Q: The target is acyl carrier protein from Micromonospora: MELAETLREAVAMLVMTEPEEIGLDTSFAELGVDSLGRLELIALVEQHLGRILPENQTPELDTINEVVKFAESLAAA

The starting nanobody, numbered sequentially along its chain, is: EVQLVESGGGVVQPGGSLRLSCVASRITLSGRMIAWYRQTPGNQRDWLATIWGLGLTRYADSVKGRFTVSRDNAKNTVYLQMNSLRPEDTALYYCRDEVLGYWGQGTLVTVSS

Predicted complex (target, then binder):
Amino acid sequence: MELAETLREAVAMLVMTEPEEIGLDTSFAELGVDSLGRLELIALVEQHLGRILPENQTPELDTINEVVKFAESLAAA
Amino acid sequence: EVQLVESGGGVVQPGGSLRLSCVASRITLSGRMIAWYRQTPGNQRDWLATIWGLGLTRYADSVKGRFTVSRDNAKNTVYLQMNSLRPEDTALYYCRDEVLGYWGQGTLVTVSS
């Protein structure tokens, strides 16, 4: 499953809505994701990649697409 | 290769309790986003509960307060504790790894007098 779709579904479960309502460029705050929810989403991405994400960059990842782009940049390295 | 296996289903009277187990081969469930679903004949699978990698849980309104999802990392197992069971809880119950999309084969729960 593509990471973007995994995150869309995960956010939908987190905020209790349908995946189709989750914009990939909508900020996590606007989607209703609180700080604990963000931590869980980062942990999910780490699970997907099989590696730890750098903590100093994760606070600046504010949308699903930003997370995906960052994760893709790490996989390419 | 990777398999999720549900167990613990059976026949129980209304008001009764069951605990379902989800175990995995070839992967560690620790730190994974695992969800429980159920399905009745002719219908789509309905989401019930999720336990997230760091321990956050979410529940569908239909089961909130009655079902509890939990994880035992030492046993590589995720549980669904089902209390106050009702006839409408009769279904085939599945666990799923939400990141990899793997499904189990299901375990049948029948709630009947």

A: Every structure here is computed, and every statement about binding comes from a predicted interface, not a measurement.

Q: What does the replacement T50L do to the binder?

A: Thr50, in CDR2, rests against target Met13. Leucine is expected to reduce affinity, so threonine stays. No reliable pose emerges; the larger side chain may not fit beside Met13.

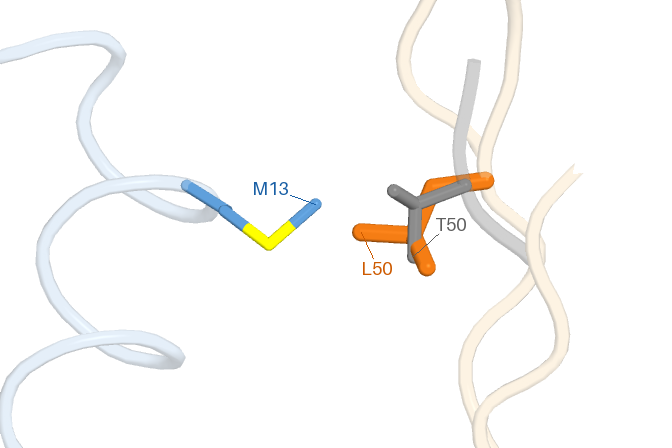
T50L is shown beside target Met13, with the old side chain gray, the new one orange and the target residue blue. Here and below, any dashes link polar atoms that lie close in one sampled model; the discussion ignores those that don't recur across predictions.

Q: What about Y59H with R96L?

A: Tyr59 in CDR2 grazes target Met16, and Arg96 in CDR3 grazes target Met1. Predicted affinity is essentially unchanged, and neither replacement is kept. His59 remains marginal and Leu96 makes no lasting contact, though binder Arg58 gains packing against target Leu14. Both positions seem peripheral.

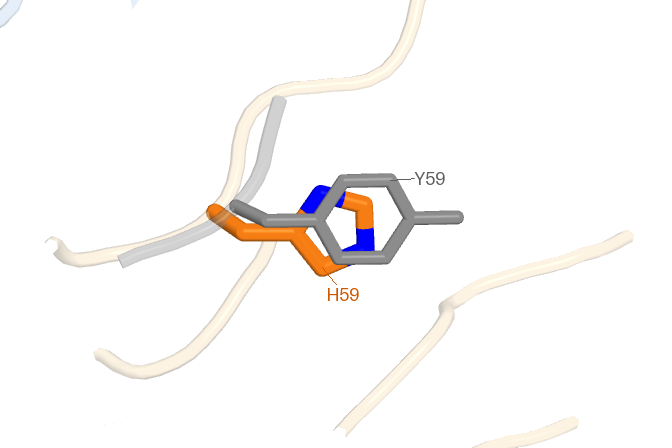
Y59H is shown with no target residue close enough to draw.

Q: And E98W?

A: Glu98, in CDR3, only brushes target Thr6 and Met13. Tryptophan is computed to be favorable, making this the best design so far. Its ring lies across target Thr6, Glu9, Ala10, Met13 and Leu44, probably burying helical surface that glutamate leaves exposed.

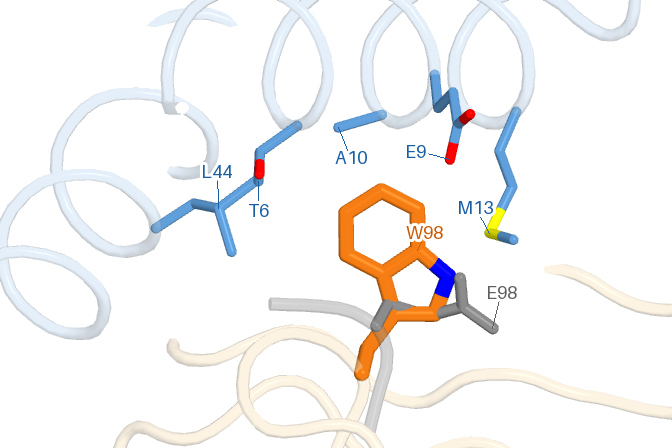
E98W is shown with target Thr6, Glu9, Ala10, Met13 and Leu44.

Q: How does G31S with L56P fare?

A: Gly31 in CDR1 skims target Gln47. Leu56 in CDR2 packs against target Leu14 and Glu40, and its backbone hydrogen-bonds to Glu40. Predicted affinity decreases sharply, and the variant is dropped. It has no dependable pose. Proline lacks the amide hydrogen such a bond needs, a plausible cause, although Ser31 may contribute.

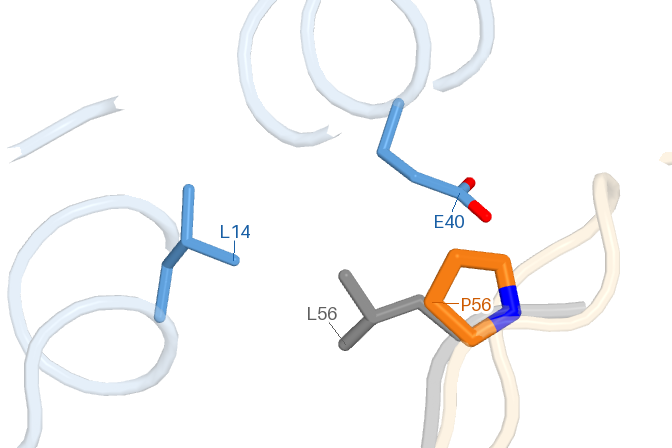
L56P is laid onto the earlier pose beside target Leu14 and Glu40.

Q: What about L56I?

A: This changes the same leucine, against target Leu14 and Glu40. It is expected to enhance affinity and joins Trp98 in the best design so far. Ile56 keeps both contacts and the backbone bond and adds target Leu36, while binder Leu54 leaves target Ala43. Branching nearer the backbone may suit this hydrophobic patch.

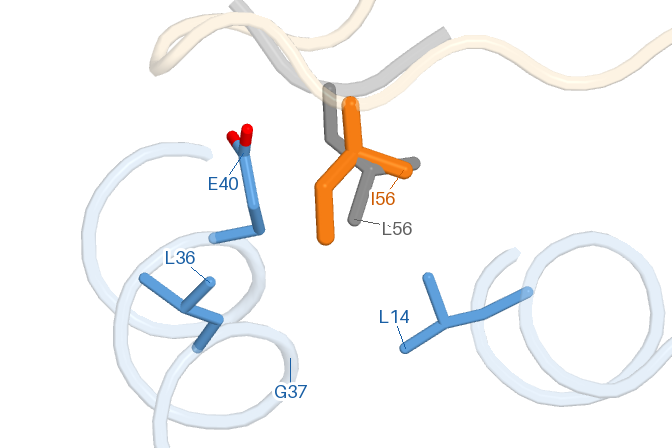
L56I is shown with target Leu14, Leu36, Gly37 and Glu40.

Q: What happens with R32Y and W52F?

A: Arg32 in CDR1 leans on target Gln47, while Trp52 in CDR2 sits among target Ala10, Met13, Leu14, Glu40 and Leu41. The pair is computed to be unfavorable and is set aside. Tyr32 retains Gln47, but Phe52 holds only Leu14 and Glu40. Nearby, target Gln47 trades a hydrogen bond with binder Asp97 for one with binder Gly31. Thinner packing may explain the loss.

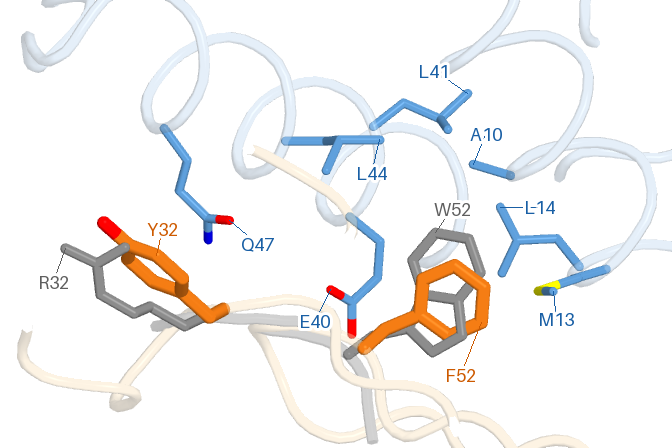
W52F and R32Y are shown with target residues including Met13, Leu14, Glu40 and Gln47.

Q: And I56V with W98Y?

A: Ile56 touches target Leu14, Leu36 and Glu40, and Trp98 covers target Thr6, Glu9, Ala10 and Met13. This variant is expected to reduce affinity greatly, so both residues stay. Val56 loses Leu14, Tyr98 makes only glancing contacts, and binder Val99 comes off target Leu44. Shrinking both side chains probably loosens two patches at once.

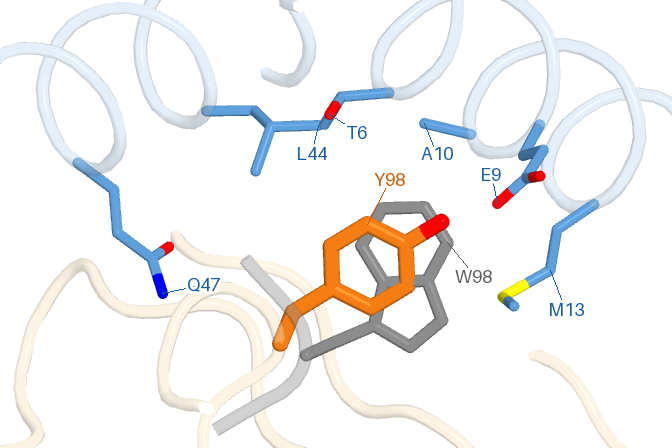
W98Y is shown with target Thr6, Glu9, Ala10, Met13, Leu44 and Gln47.

Q: What do W52P and G53S do?

A: Trp52 fills the patch around target Met13 and Leu14, and the neighboring Gly53 backbone bonds to target Glu40. Predicted affinity decreases steeply, and neither is adopted. No convincing pose remains. Proline removes the aromatic ring and may distort CDR2, though its effect cannot be separated from serine's.

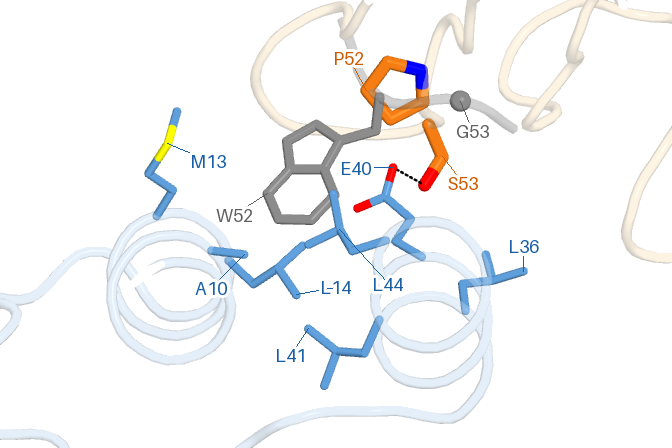
W52P and G53S are shown with target residues including Met13, Leu14 and Glu40.

Q: What about W52F alone?

A: Trp52 spans target Ala10, Met13, Leu14, Glu40 and Leu41. The replacement is computed to be about neutral, so tryptophan stays. Phe52 keeps Met13, Leu14 and Glu40. Binder Met33 shifts from target Met13 to Ala10, and binder Trp98 loses target Thr6 and Ala10. A smaller hydrophobic ring apparently suffices.

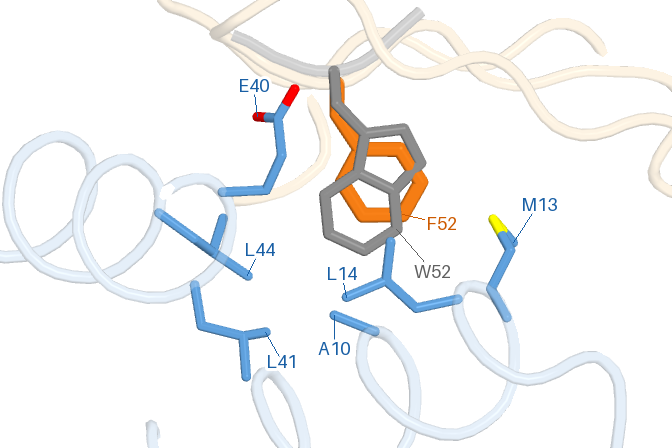
W52F is shown with target Ala10, Met13, Leu14, Glu40, Leu41 and Leu44.

Q: How about R32K with G53L?

A: Arg32 contacts target Gln47, and Gly53 bonds to target Glu40. Predicted affinity holds level, and the pair is not carried forward. Leu53 keeps the backbone bond and reaches target Ala43, Leu44 and Gln47. However, Lys32 hardly meets Gln47, and binder Met33 and Asp97 lose their hydrogen bonds to it. Gains and losses may cancel.

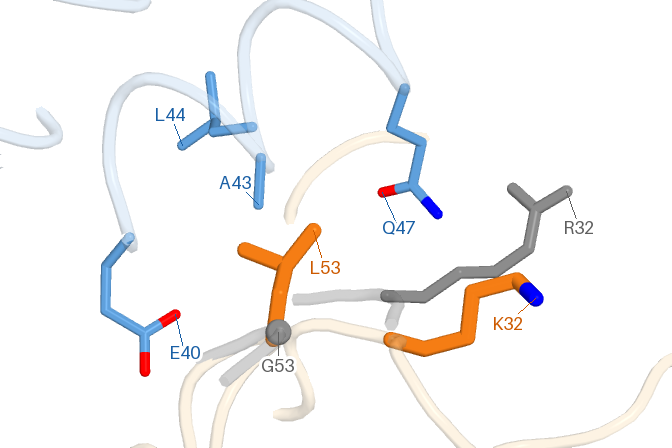
G53L and R32K are shown with target Glu40, Ala43, Leu44 and Gln47.

Q: And R58K with Y59N?

A: Arg58 in CDR2 lies along target Met13, Leu14 and Met16 and hydrogen-bonds to the Leu14 backbone, while Tyr59 just brushes Met16. The variant is computed to be strongly unfavorable and is discarded. Its pose is uncertain. Lysine may lack arginine's reach and bonding geometry, but Asn59 could also matter.

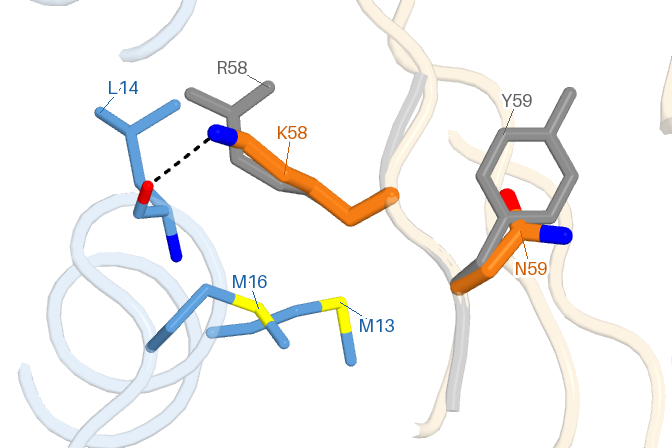
R58K and Y59N are shown with target Met13, Leu14 and Met16.

Q: What does R32Y do by itself?

A: Arg32 rests on target Gln47. Affinity is expected to stay about the same, so arginine remains. Tyr32 makes the same contact, suggesting that charge is unnecessary here. R32Y and W52F are thus each tolerated alone, though not together.

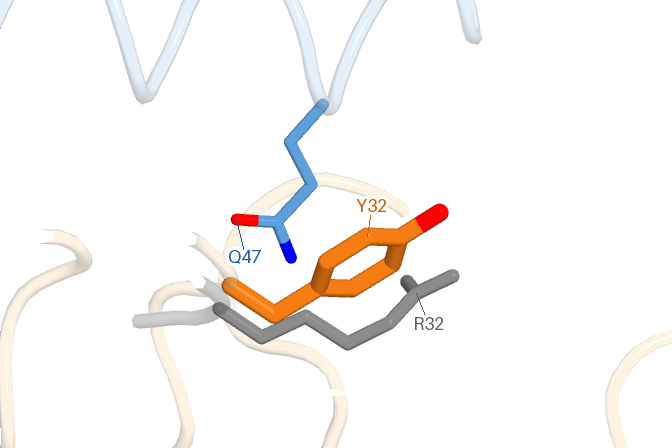
R32Y is shown beside target Gln47.

Q: What about G31L with W52H?

A: Gly31 lightly touches target Gln47, and Trp52 occupies the patch around target Met13 and Leu14. A large decrease in predicted affinity rules the pair out. There is no trustworthy pose. Polar histidine may suit that patch poorly, or leucine may crowd CDR1.

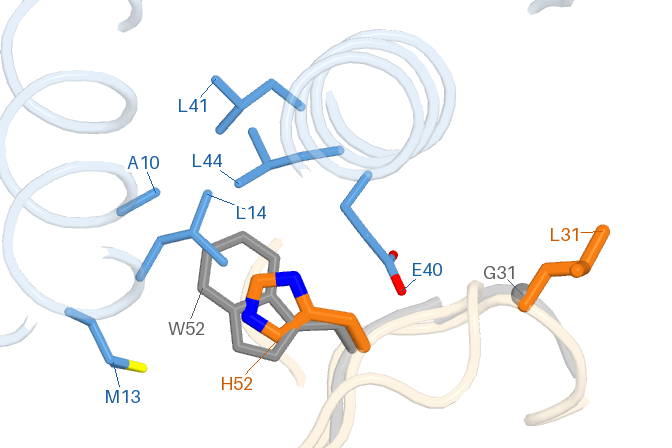
W52H and G31L are laid onto the earlier pose, with target residues including Met13, Leu14 and Glu40.

Q: How do Y59R and L100V fare?

A: Tyr59 grazes target Met16, and Leu100 in CDR3 grazes target Gln47. The replacements are expected to reduce affinity and are dropped. Arg59 still grazes Met16, while Val100 has no stable contact. These small differences do not explain the result.

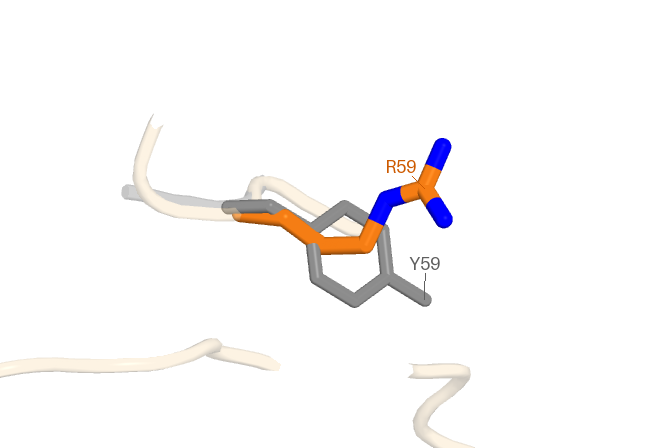
Y59R is shown with no target residue near enough to draw.

Q: And V99Y?

A: Val99 in CDR3 nestles against target Leu44, Gln47 and His48. Tyrosine is computed to be unfavorable, so valine stays. Tyr99 keeps those contacts, adds target Thr6 and hydrogen-bonds to His48. But binder Arg32 leaves Gln47, and binder Met33 loses both its bond to Gln47 and its packing against target Met13. The bulky ring seems to gain its contacts at CDR1's expense.

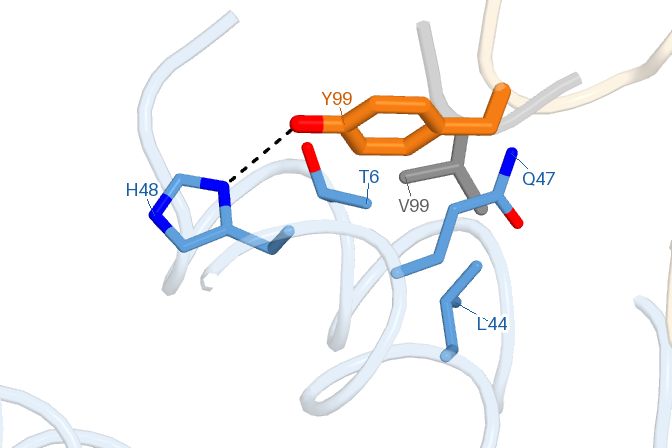
V99Y is shown with target Thr6, Leu44, Gln47 and His48.

Q: What happens with G55N and V99F?

A: Gly55 in CDR2 bonds through its backbone to target Glu40, and Val99 meets target Leu44, Gln47 and His48. Predicted affinity decreases greatly, and neither is kept. No clear pose emerges. Asparagine may strain the CDR2 turn, and phenylalanine may be too bulky, as tyrosine seems to be.

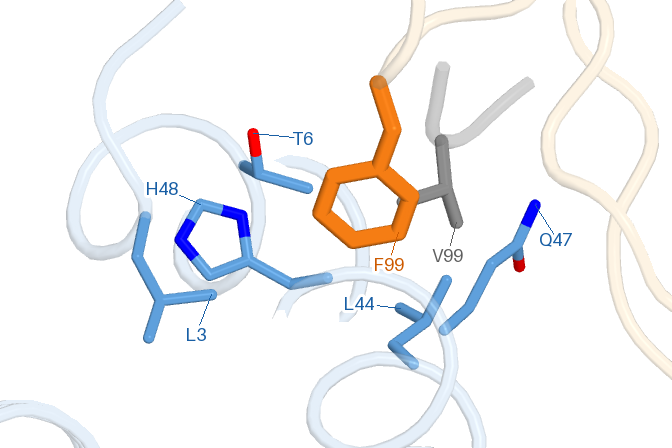
V99F is shown with target Leu3, Thr6, Leu44, Gln47 and His48.

Q: What about W52F with W98E?

A: Both tryptophans touch target Ala10 and Met13, with Trp52 extending to Leu14, Glu40 and Leu41, and Trp98 to Thr6 and Glu9. Predicted affinity increases, making this the best design so far. Phe52 contacts target Ala10, Met13, Leu14 and Glu40, while the restored Glu98 merely brushes Thr6. Binder Arg58 gains a bond to the target Met13 backbone, and binder Met33 moves from Met13 to Ala10. Since W52F is neutral alongside Trp98, the positions appear coupled: phenylalanine may settle better without a large ring sharing its patch.

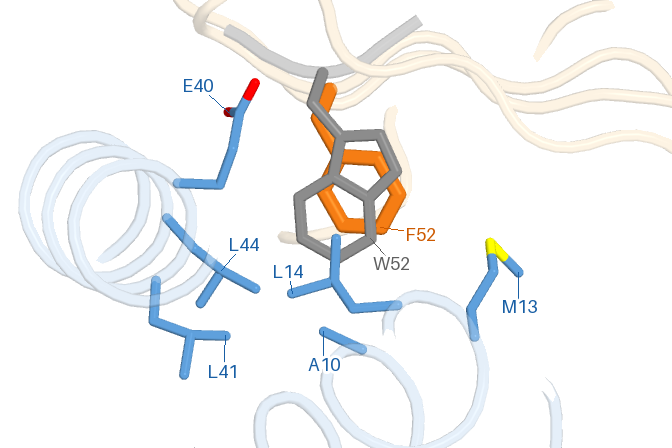
W52F is shown among target Ala10, Met13, Leu14, Glu40, Leu41 and Leu44.

Q: And G55S?

A: The Gly55 backbone bonds to target Glu40. Serine is computed to be highly unfavorable, so glycine stays. Ser55 has no persistent contact, binder Gly53 and Met33 lose their bonds to target Glu40 and Gln47, and binder Trp47 leaves target Met13. New contacts, including a salt bridge from binder Arg58 to target Glu9, suggest a shifted pose. The turn probably needs glycine's backbone freedom.

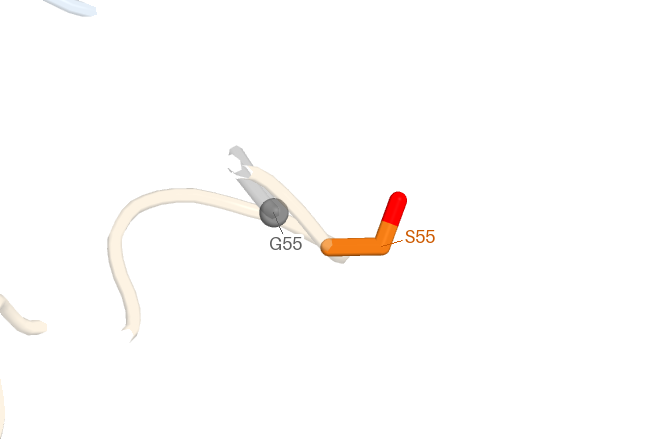
G55S is shown with the old binder laid onto the new pose and no target residue close enough to draw.

Q: Which design is best overall?

A: The one carrying W52F and L56I, with Glu98 restored. Its predicted affinity is far above the starting design's, though the modelled interface is only moderately certain. Its sequence is: EVQLVESGGGVVQPGGSLRLSCVASRITLSGRMIAWYRQTPGNQRDWLATIFGLGITRYADSVKGRFTVSRDNAKNTVYLQMNSLRPEDTALYYCRDEVLGYWGQGTLVTVSS

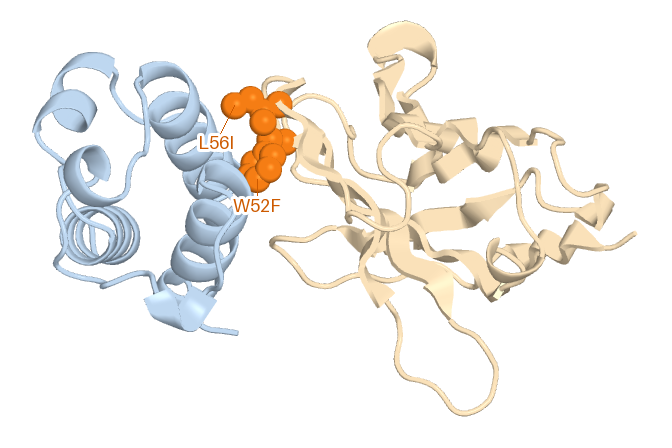
The final complex is shown with the target pale blue, the binder pale orange and side chains that differ from the start as orange spheres.

Q: What does this target want from a binder?

A: The predictions favor a CDR2 whose backbone, from positions 53 to 56, hydrogen-bonds to target Glu40, with glycine at 55. Around it they favor a hydrophobic aromatic ring at 52, isoleucine at 56 against target Leu14 and Leu36, and Arg58 bonding to the target backbone. Small Thr50 and framework Trp47 cover target Met13. Binder Met33 and Asp97 hold target Gln47, and compact Val99 fits beside target Leu44 and His48. Tryptophan at 98 is favored with Trp52, but glutamate with Phe52.

They disfavor leucine at 50, serine at 55 and aromatic bulk at 99. Proline at 52 or 56 and histidine at 52 also look risky, though they appear only in paired replacements. Added contacts seem to bring little when they cost existing hydrogen bonds to target Glu40 or Gln47.